The target is a Roadblock/LAMTOR2 domain-containing protein from Halolamina, and the sequence used here may cover just one domain of it.

Target sequence: MSELDAEPIHTALADRLGTALRGVIVYDGTGIDHSLRADVADQYTEEAVRSFVDNSIVHQLDAPTVEESFELGSLEAVVRTFERSWVVRVADGPKRGCLFSVERDEDVTMAAVEDGIEIVQDVLPE

The binder is a nanobody of 114 residues.

Starting nanobody: QVQLVESGGGLVQAEGSLRLSCLVSGDMSNFLLIGWYRQAPGKQREFVARILRKGRIDYADSVRGRFTISKDNSKKTLYLQMGSLQPEDTAVYYCRLLTRDDYWGQGTQVTVSS

Predicted complex (target, then binder):
Amino acid sequence: MSELDAEPIHTALADRLGTALRGVIVYDGTGIDHSLRADVADQYTEEAVRSFVDNSIVHQLDAPTVEESFELGSLEAVVRTFERSWVVRVADGPKRGCLFSVERDEDVTMAAVEDGIEIVQDVLPE
Amino acid sequence: QVQLVESGGGLVQAEGSLRLSCLVSGDMSNFLLIGWYRQAPGKQREFVARILRKGRIDYADSVRGRFTISKDNSKKTLYLQMGSLQPEDTAVYYCRLLTRDDYWGQGTQVTVSS
Repeated sequence: MSELDAEPIHTALADRLGTALRGVIVYDGTGIDHSLRADVADQYTEEAVRSFVDNSIVHQLDAPTVEESFELGSLEAVVRTFERSWVVRVADGPKRGCLFSVERDEDVTMAAVEDGIEIVQDVLPE
Repeated sequence: QVQLVESGGGLVQAEGSLRLSCLVSGDMSNFLLIGWYRQAPGKQREFVARILRKGRIDYADSVRGRFTISKDNSKKTLYLQMGSLQPEDTAVYYCRLLTRDDYWGQGTQVTVSS
């Protein structure tokens, strides 16, 4: 499937993450689609969303070097931990993947983030 | 267009078993998730169990170990095998299919008597 659609992925993640889910961005090269919680959508411009995607693609292109050096298997996801949120990238090819962001609060743990990674991996096409 | 029709609900004694079925009319080959949700009187609809596109199965903590979700692609049917039923499992059970669109069935009543 070449058509980008963040909304169903948002729905699948929301069953686990609830209101802590801040948003979902899917990308394929220059193509982007996103589904952001309303307050988050007010916070970010389209340019900011593009910058997150471009940065993520740059890091995805480095994955083969890391995989070869460490012999730990394929790099599946990257979790960036910020003071108030986790931002998670799940790669689905050299320039394709999914970003999602989760509130860091007392009731949300890394187990929820790990579940989110597995959910995204399961729903993304091969 | 997809339609979902649940069946198999009914009255059962506590500690009993029941098997729900959900017949899918239409194309389900592109689903992201298919699953069961329930709503008890006066409560919000809650997640029960689901199967994701590549086979990951999730259960709510309250049913883990007692319920088993499965599907038969050739029959286009989703199942929920419910064991060790308790009165708190009493609810209307809904089938859900998520593709680009979000489809729900009409629901089937499960009543567990003590």

Residues are numbered sequentially along each chain, without an antibody numbering scheme. The site joins two helical stretches of the target, E7 to D15 and D115 to V123, with loop residues D5, L124 and P125 alongside. Acidic side chains surround the nonpolar P8, A12, I119 and V123. All structures and outcomes below are computer predictions, and none has been confirmed by experiment.

Mutations are always in the nanobody. Each design is made from the running best and compared with it, beginning with the starting sequence.

## Design 1: G55L+R56P

In CDR2, G55 grazes the target's D122. R56 forms salt bridges with the target's D115 and E118, lies against I119, and hydrogen-bonds to D122 through its backbone. What happens with leucine and proline in their places?

By the model, this design is far less likely to bind, and it has no reliable pose. Proline lacks both a charge and a backbone NH, while leucine may strain a turn suited to glycine. Either could be responsible.

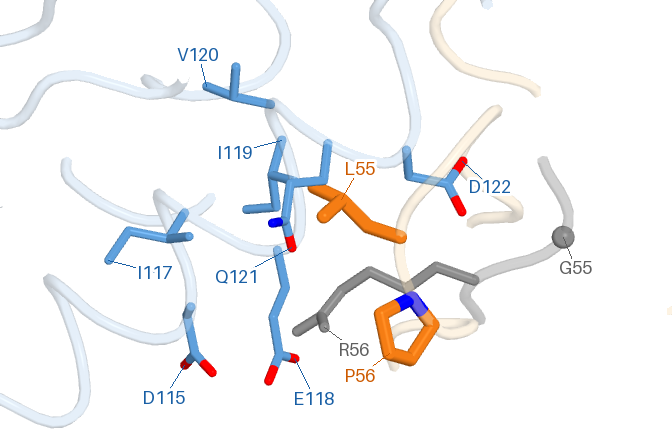
G55L+R56P laid onto the earlier pose near target D115, E118 and D122, with old side chains gray, new ones orange and target residues blue. Dashes in these pictures mark polar contacts in a single prediction; the text follows the consensus of the predictions, so the two can differ.

## Design 2: L33F

L33, in CDR1, rests against the target's A12. How does an aromatic ring fare here?

The mutation is predicted to be advantageous, and this design becomes the running best. F33 keeps the A12 contact and also reaches T11, so the broader side chain probably covers more of the helix surface.

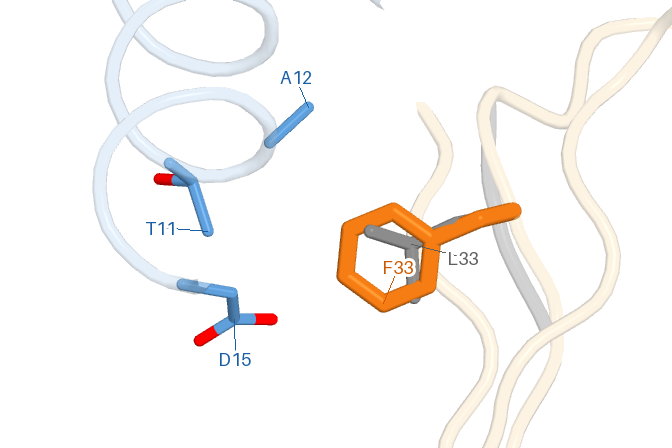
L33F beside target T11, A12 and D15.

## Design 3: R53D

R53, in CDR2, hydrogen-bonds to the backbone of the target's V123, and its own backbone bonds to D122. What does reversing its charge do?

It is expected to hurt badly, and the model finds no convincing complex. Aspartate cannot donate hydrogen bonds as arginine does, and the acidic surroundings probably repel it.

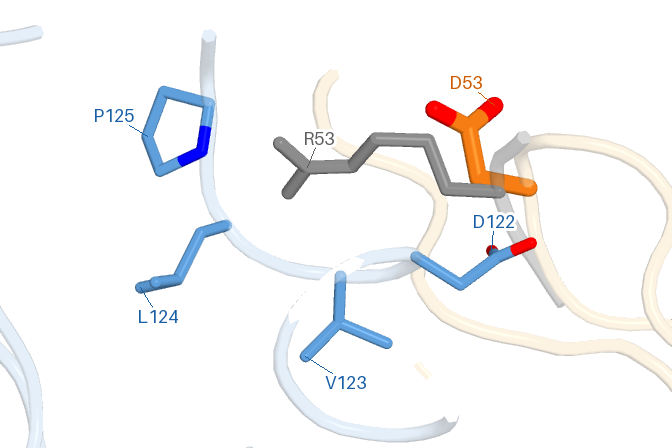
R53D near target D122, V123 and L124.

## Design 4: L32A+R50Y

L32, in CDR1, sits against the target's P8, I9 and V123. R50, in CDR2, pairs with the target's D15 and hydrogen-bonds to the A12 backbone. How do alanine and tyrosine compare?

The pair is predicted to be very damaging, leaving the pose uncertain. Alanine offers less nonpolar surface and tyrosine cannot form the salt bridge, but their effects cannot be separated.

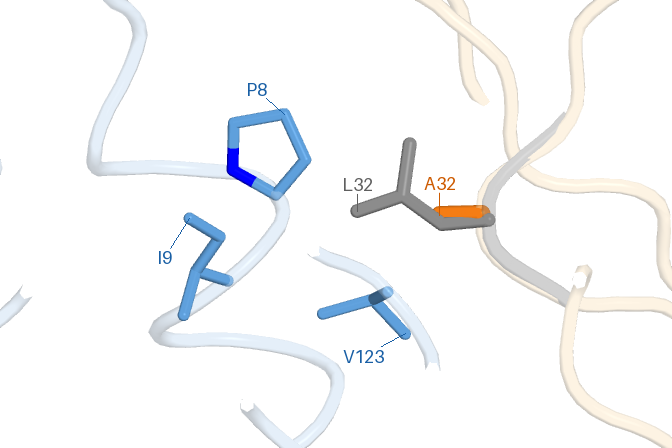
L32A laid onto the earlier pose beside target P8, I9 and V123.

## Design 5: L32H+F33L

Histidine replaces L32 at the target's P8, I9 and V123, while F33, on T11 and A12, returns to leucine. What follows when both change?

The mutations are predicted to be tolerated, with no real gain, so the running best stands. The nanobody shifts, however: H32 meets D122, and L33 meets I119 and D122. Its R53 gains a salt bridge to D122, while L52 and R53 lose contacts with V123. The new contacts appear to offset the lost ones.

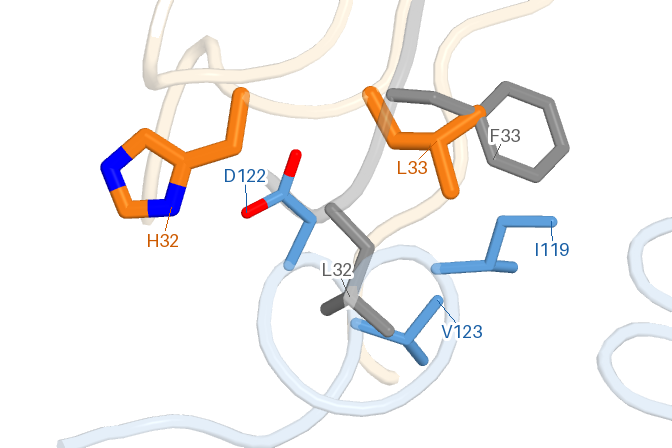
L32H+F33L near target I119, D122 and V123, with the old binder laid onto the new pose.

## Design 6: L52W+R56K

L52, in CDR2, nestles against the target's I119, D122 and V123, and R56 bridges D115 and E118. What comes of enlarging the first and giving the second a different positive group?

Binding becomes much less likely, by the model. W52 adds a contact with A12, but K56 retains only the E118 salt bridge. The nanobody's R50 and R53 also lose hydrogen bonds to A12 and D122. Tryptophan may crowd the interface, or lysine may be unable to match arginine's spread of interactions.

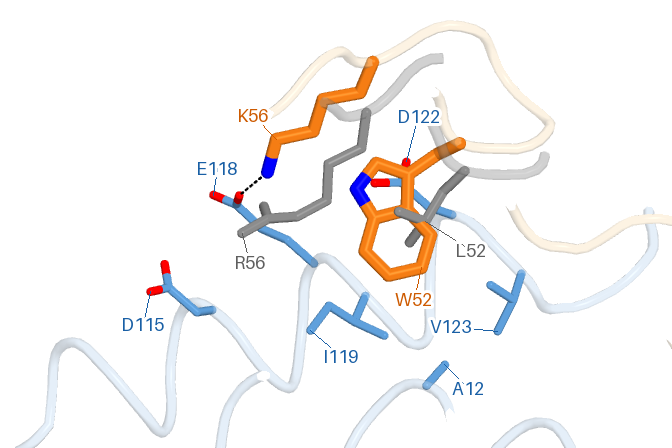
L52W+R56K among target A12, D115, E118, I119, D122 and V123.

## Design 7: K54H

K54, in CDR2, hydrogen-bonds to the backbone of the target's Q121 and L124, bonds to D122 through its own backbone, and touches E126. How does histidine do in this position?

The model predicts severe damage and offers no dependable pose. Lysine probably caps the end of the target helix, where exposed carbonyl oxygens attract positive donors. Histidine is shorter and mostly neutral.

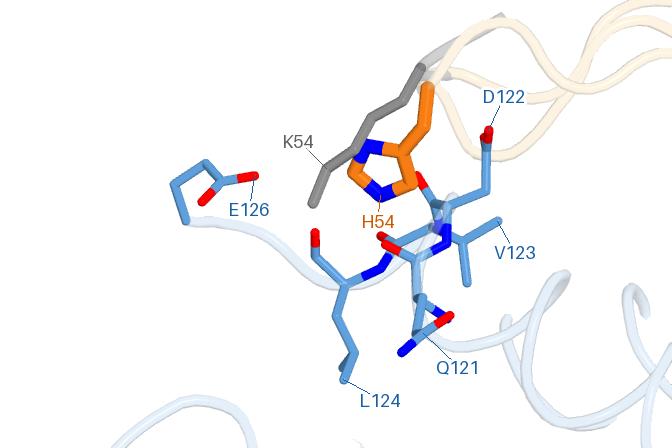
K54H laid onto the earlier pose near target Q121, D122, L124 and E126.

## Design 8: K54R

The same lysine, reaching to the target's Q121 and L124 backbone, now becomes arginine. What is the effect?

This design is about as likely to bind, by the model, and the running best is unchanged. R54 preserves those hydrogen bonds and adds one to the D122 backbone, though it no longer touches E126. A long, positive donor seems to be what matters.

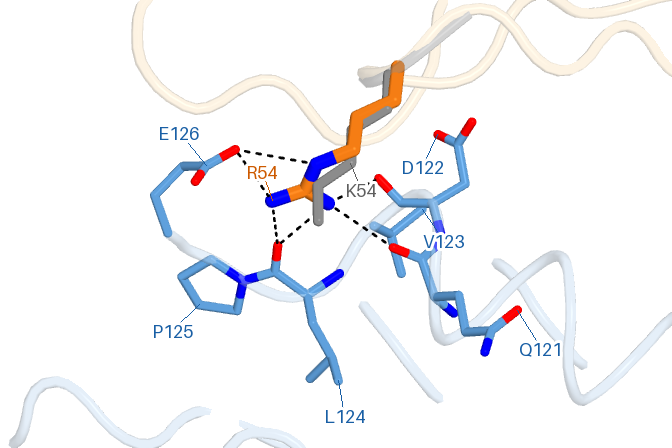
R54 from the K54R mutation beside target Q121, D122, L124 and E126.

## Design 9: L32V+R100K

L32 covers the target's P8, I9 and V123. R100, in CDR3, forms a salt bridge with the target's D5 and a hydrogen bond to the E3 backbone. What happens when both get smaller?

Together the mutations are expected to help, and both enter the running best. V32 still touches P8 and V123, while K100 only brushes D5. The contacts do not explain the gain, though they suggest that the D5 salt bridge is dispensable.

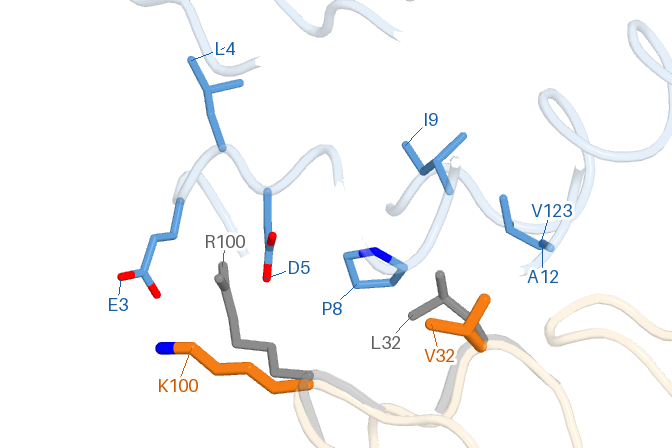
L32V+R100K near target E3, D5, P8, I9 and V123.

## Design 10: D58S

D58, in CDR2, makes only glancing contact with the target's I119. What does serine change?

The prediction is strongly damaging. S58 has no lasting target contact, and the nanobody's R56 loses its packing on I119, although its R96 gains a salt bridge to D15. D58 may help position nearby binder side chains, but the contacts alone do not account for so large a loss.

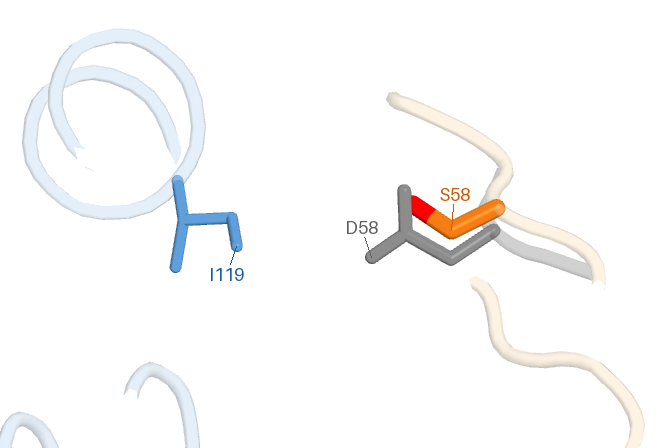
D58S near target I119.

## Design 11: R50K+L98K

R50 engages the target's D15 and A12, while L98, in CDR3, lies on P8 and T11. How does lysine fare at both positions?

By the model, the design is more likely to bind, and it takes over as the running best. K50 keeps the D15 salt bridge and the bond to the A12 backbone. K98 still lies along P8 and T11 and adds a salt bridge to E7. That new pairing is a plausible reason, although neither mutation is tested alone.

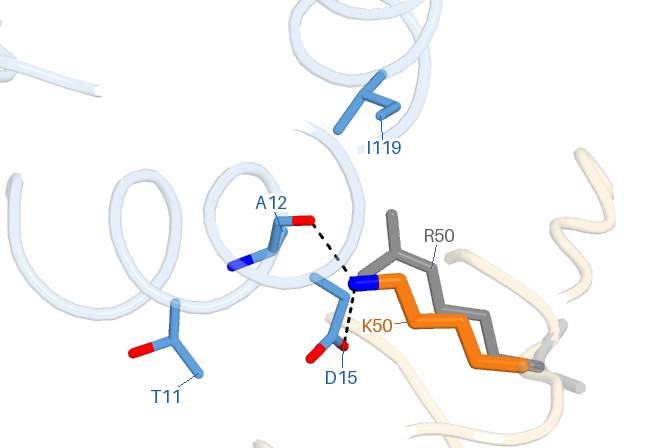
R50K beside target T11, A12 and D15.

## Design 12: V32W+K54M

V32 contacts the target's P8 and V123, and K54 bonds to the backbone around Q121 and L124. What do tryptophan and methionine bring?

They are expected to hurt greatly, and no trustworthy pose emerges. Methionine has roughly lysine's length without its charge or donor group, and tryptophan may be too bulky for valine's place. Either could explain the result.

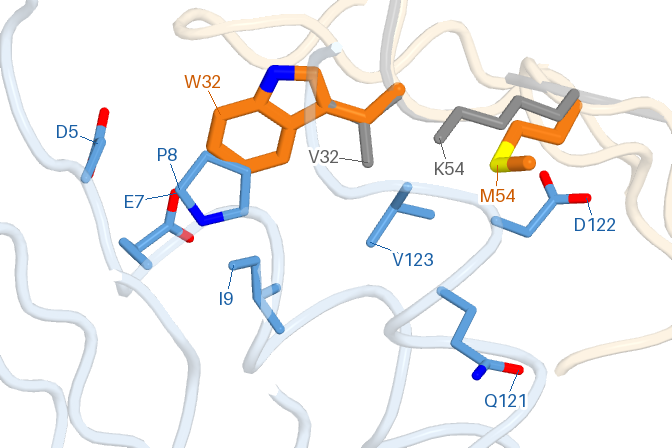
V32W+K54M laid onto the earlier pose near target P8, Q121, D122 and V123.

## Design 13: F33A+K100R

F33 covers the target's T11 and A12, while K100 only skims D5, E7 and P8. What is the balance of trimming the ring and restoring arginine?

The design is far less likely to bind, by the model. R100 forms salt bridges with E3 and D5, but A33 makes no steady contact, and the nanobody's R56 loses its packing on E118. Earlier running bests carry R100, so the missing ring is the likelier cause.

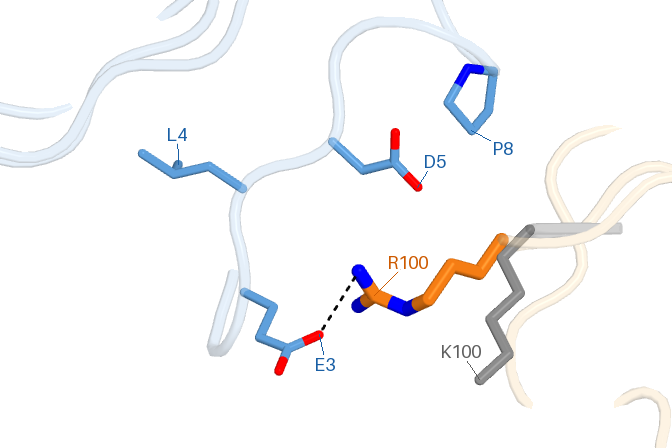
K100R beside target E3, D5 and P8.

## Design 14: F33T+R96Q

F33, on the target's T11 and A12, becomes threonine. R96, a CDR3 residue that scarcely reaches T11, becomes glutamine. How does this combination do?

Heavy damage is predicted, with no well-defined pose. Threonine probably covers too little of the helix, and removing a positive charge may also weaken attraction to this acidic site.

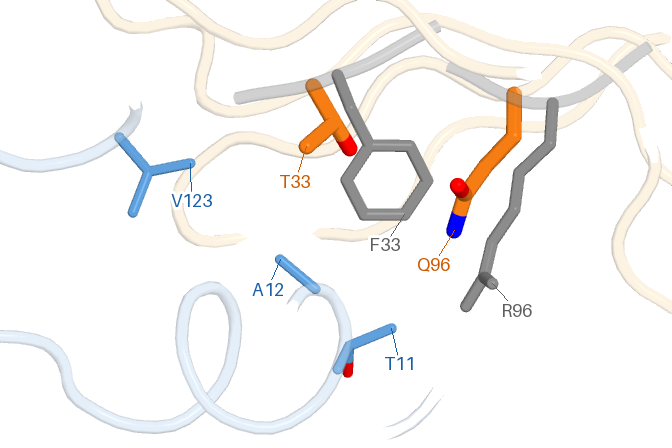
F33T+R96Q near target T11, A12 and V123.

## Design 15: K54A

Alanine leaves a backbone at position 54 that could still bond to the target's D122, but removes the amine that reaches Q121 and L124. How much does that matter?

The mutation is expected to hurt a great deal, and the model cannot place the nanobody with confidence. Alongside the histidine and arginine results, this suggests that the long, charged side chain itself is needed.

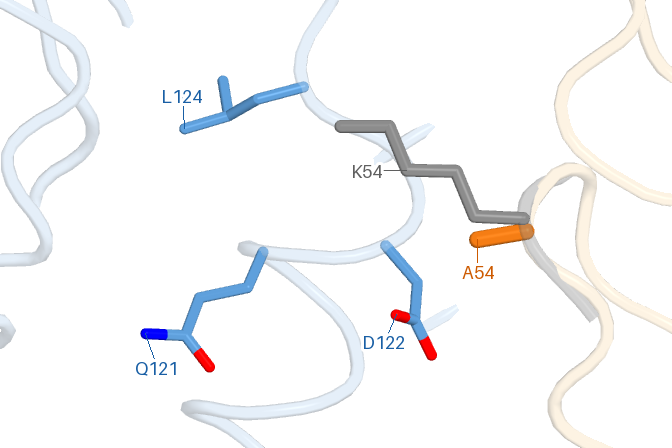
K54A near target Q121, D122 and L124.

## Design 16: F33L+G55H

F33 gives up its place on the target's T11 and A12 to leucine, and G55, at the edge of D122, becomes histidine. What results?

Predicted binding falls sharply, and the pose is unresolved. L33 is compatible with a defined pose in the starting nanobody and design 5, so suspicion falls mainly on G55H. Glycine may permit a loop shape that larger residues resist.

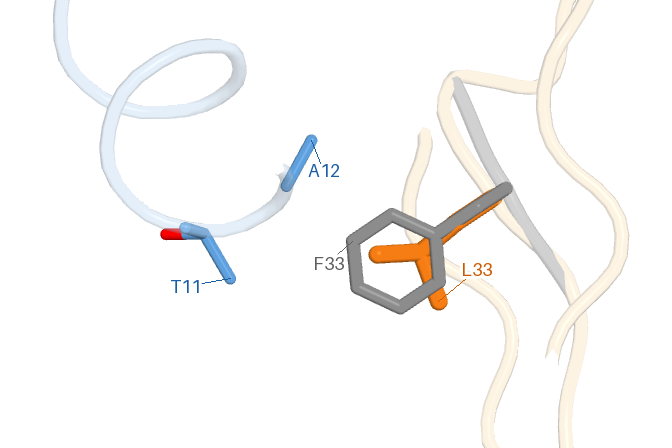
F33L laid onto the earlier pose beside target T11 and A12.

## Design 17: K54H+R56I

K54 bonds to the target's Q121 and L124 backbone, and R56 pairs with D115 and E118. How do histidine and isoleucine serve here?

This design is much less likely to bind, by the model, and lacks a credible pose. Both positive groups facing this helix are gone. K54H alone is already predicted to be very damaging in design 7, so the contribution of R56I is unclear.

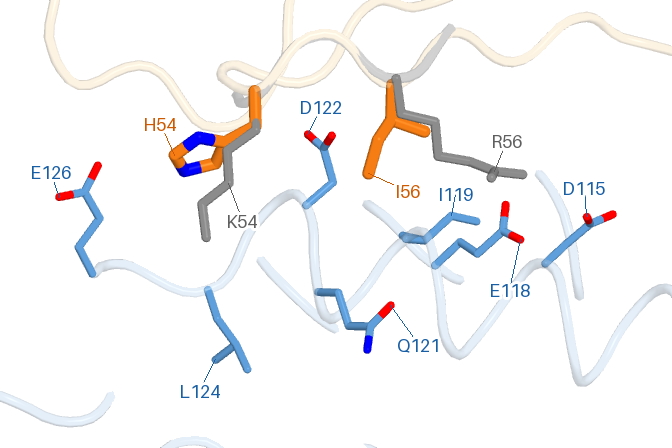
K54H+R56I laid onto the earlier pose near target D115, E118, Q121, D122 and L124.

## What the target wants

The overall best is design 11, which carries L32V+L33F+R50K+L98K+R100K. It has a confidently modelled interface and is predicted to be far more likely to bind than the starting nanobody.

Final nanobody: QVQLVESGGGLVQAEGSLRLSCLVSGDMSNFVFIGWYRQAPGKQREFVAKILRKGRIDYADSVRGRFTISKDNSKKTLYLQMGSLQPEDTAVYYCRLKTKDDYWGQGTQVTVSS

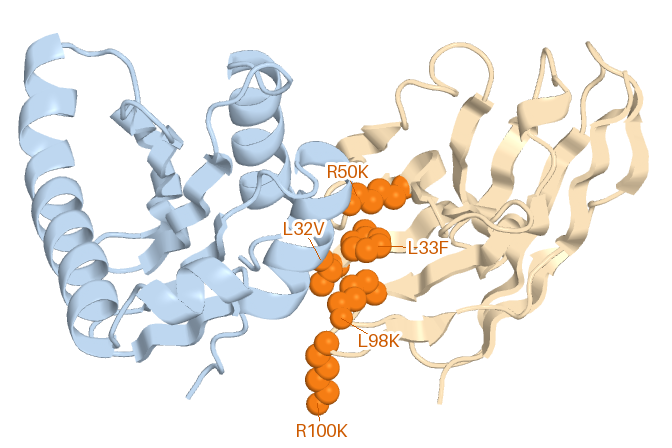
The final complex, with the target pale blue, the nanobody pale orange and side chains that differ from the start shown as orange spheres.

The predictions favor positive side chains on the nanobody, matched to the target's acids and exposed backbone. In CDR2, that means lysine or arginine at 54 for the helix end around Q121 and L124, R53 beside V123, and R56 across D115 and E118. On the other helix, K50 pairs with D15, supported by framework residues Y37 and F47, and K98 reaches E7. A salt bridge from position 100 to the target's D5 appears optional.

The favored nonpolar contacts are closely sized: the nanobody's F33 over T11 and A12, V32 against P8 and V123, and L52 against I119 and V123.

The clearest things to avoid are an acid at 53, a short or neutral residue at 54, and serine in place of D58, despite how little that residue touches the target. With less certainty, because these mutations come only in pairs, the predictions also argue against replacing G55 or R56, removing the charge at 50 or 96, small residues at 33, and alanine at 32 or tryptophan at 32 or 52.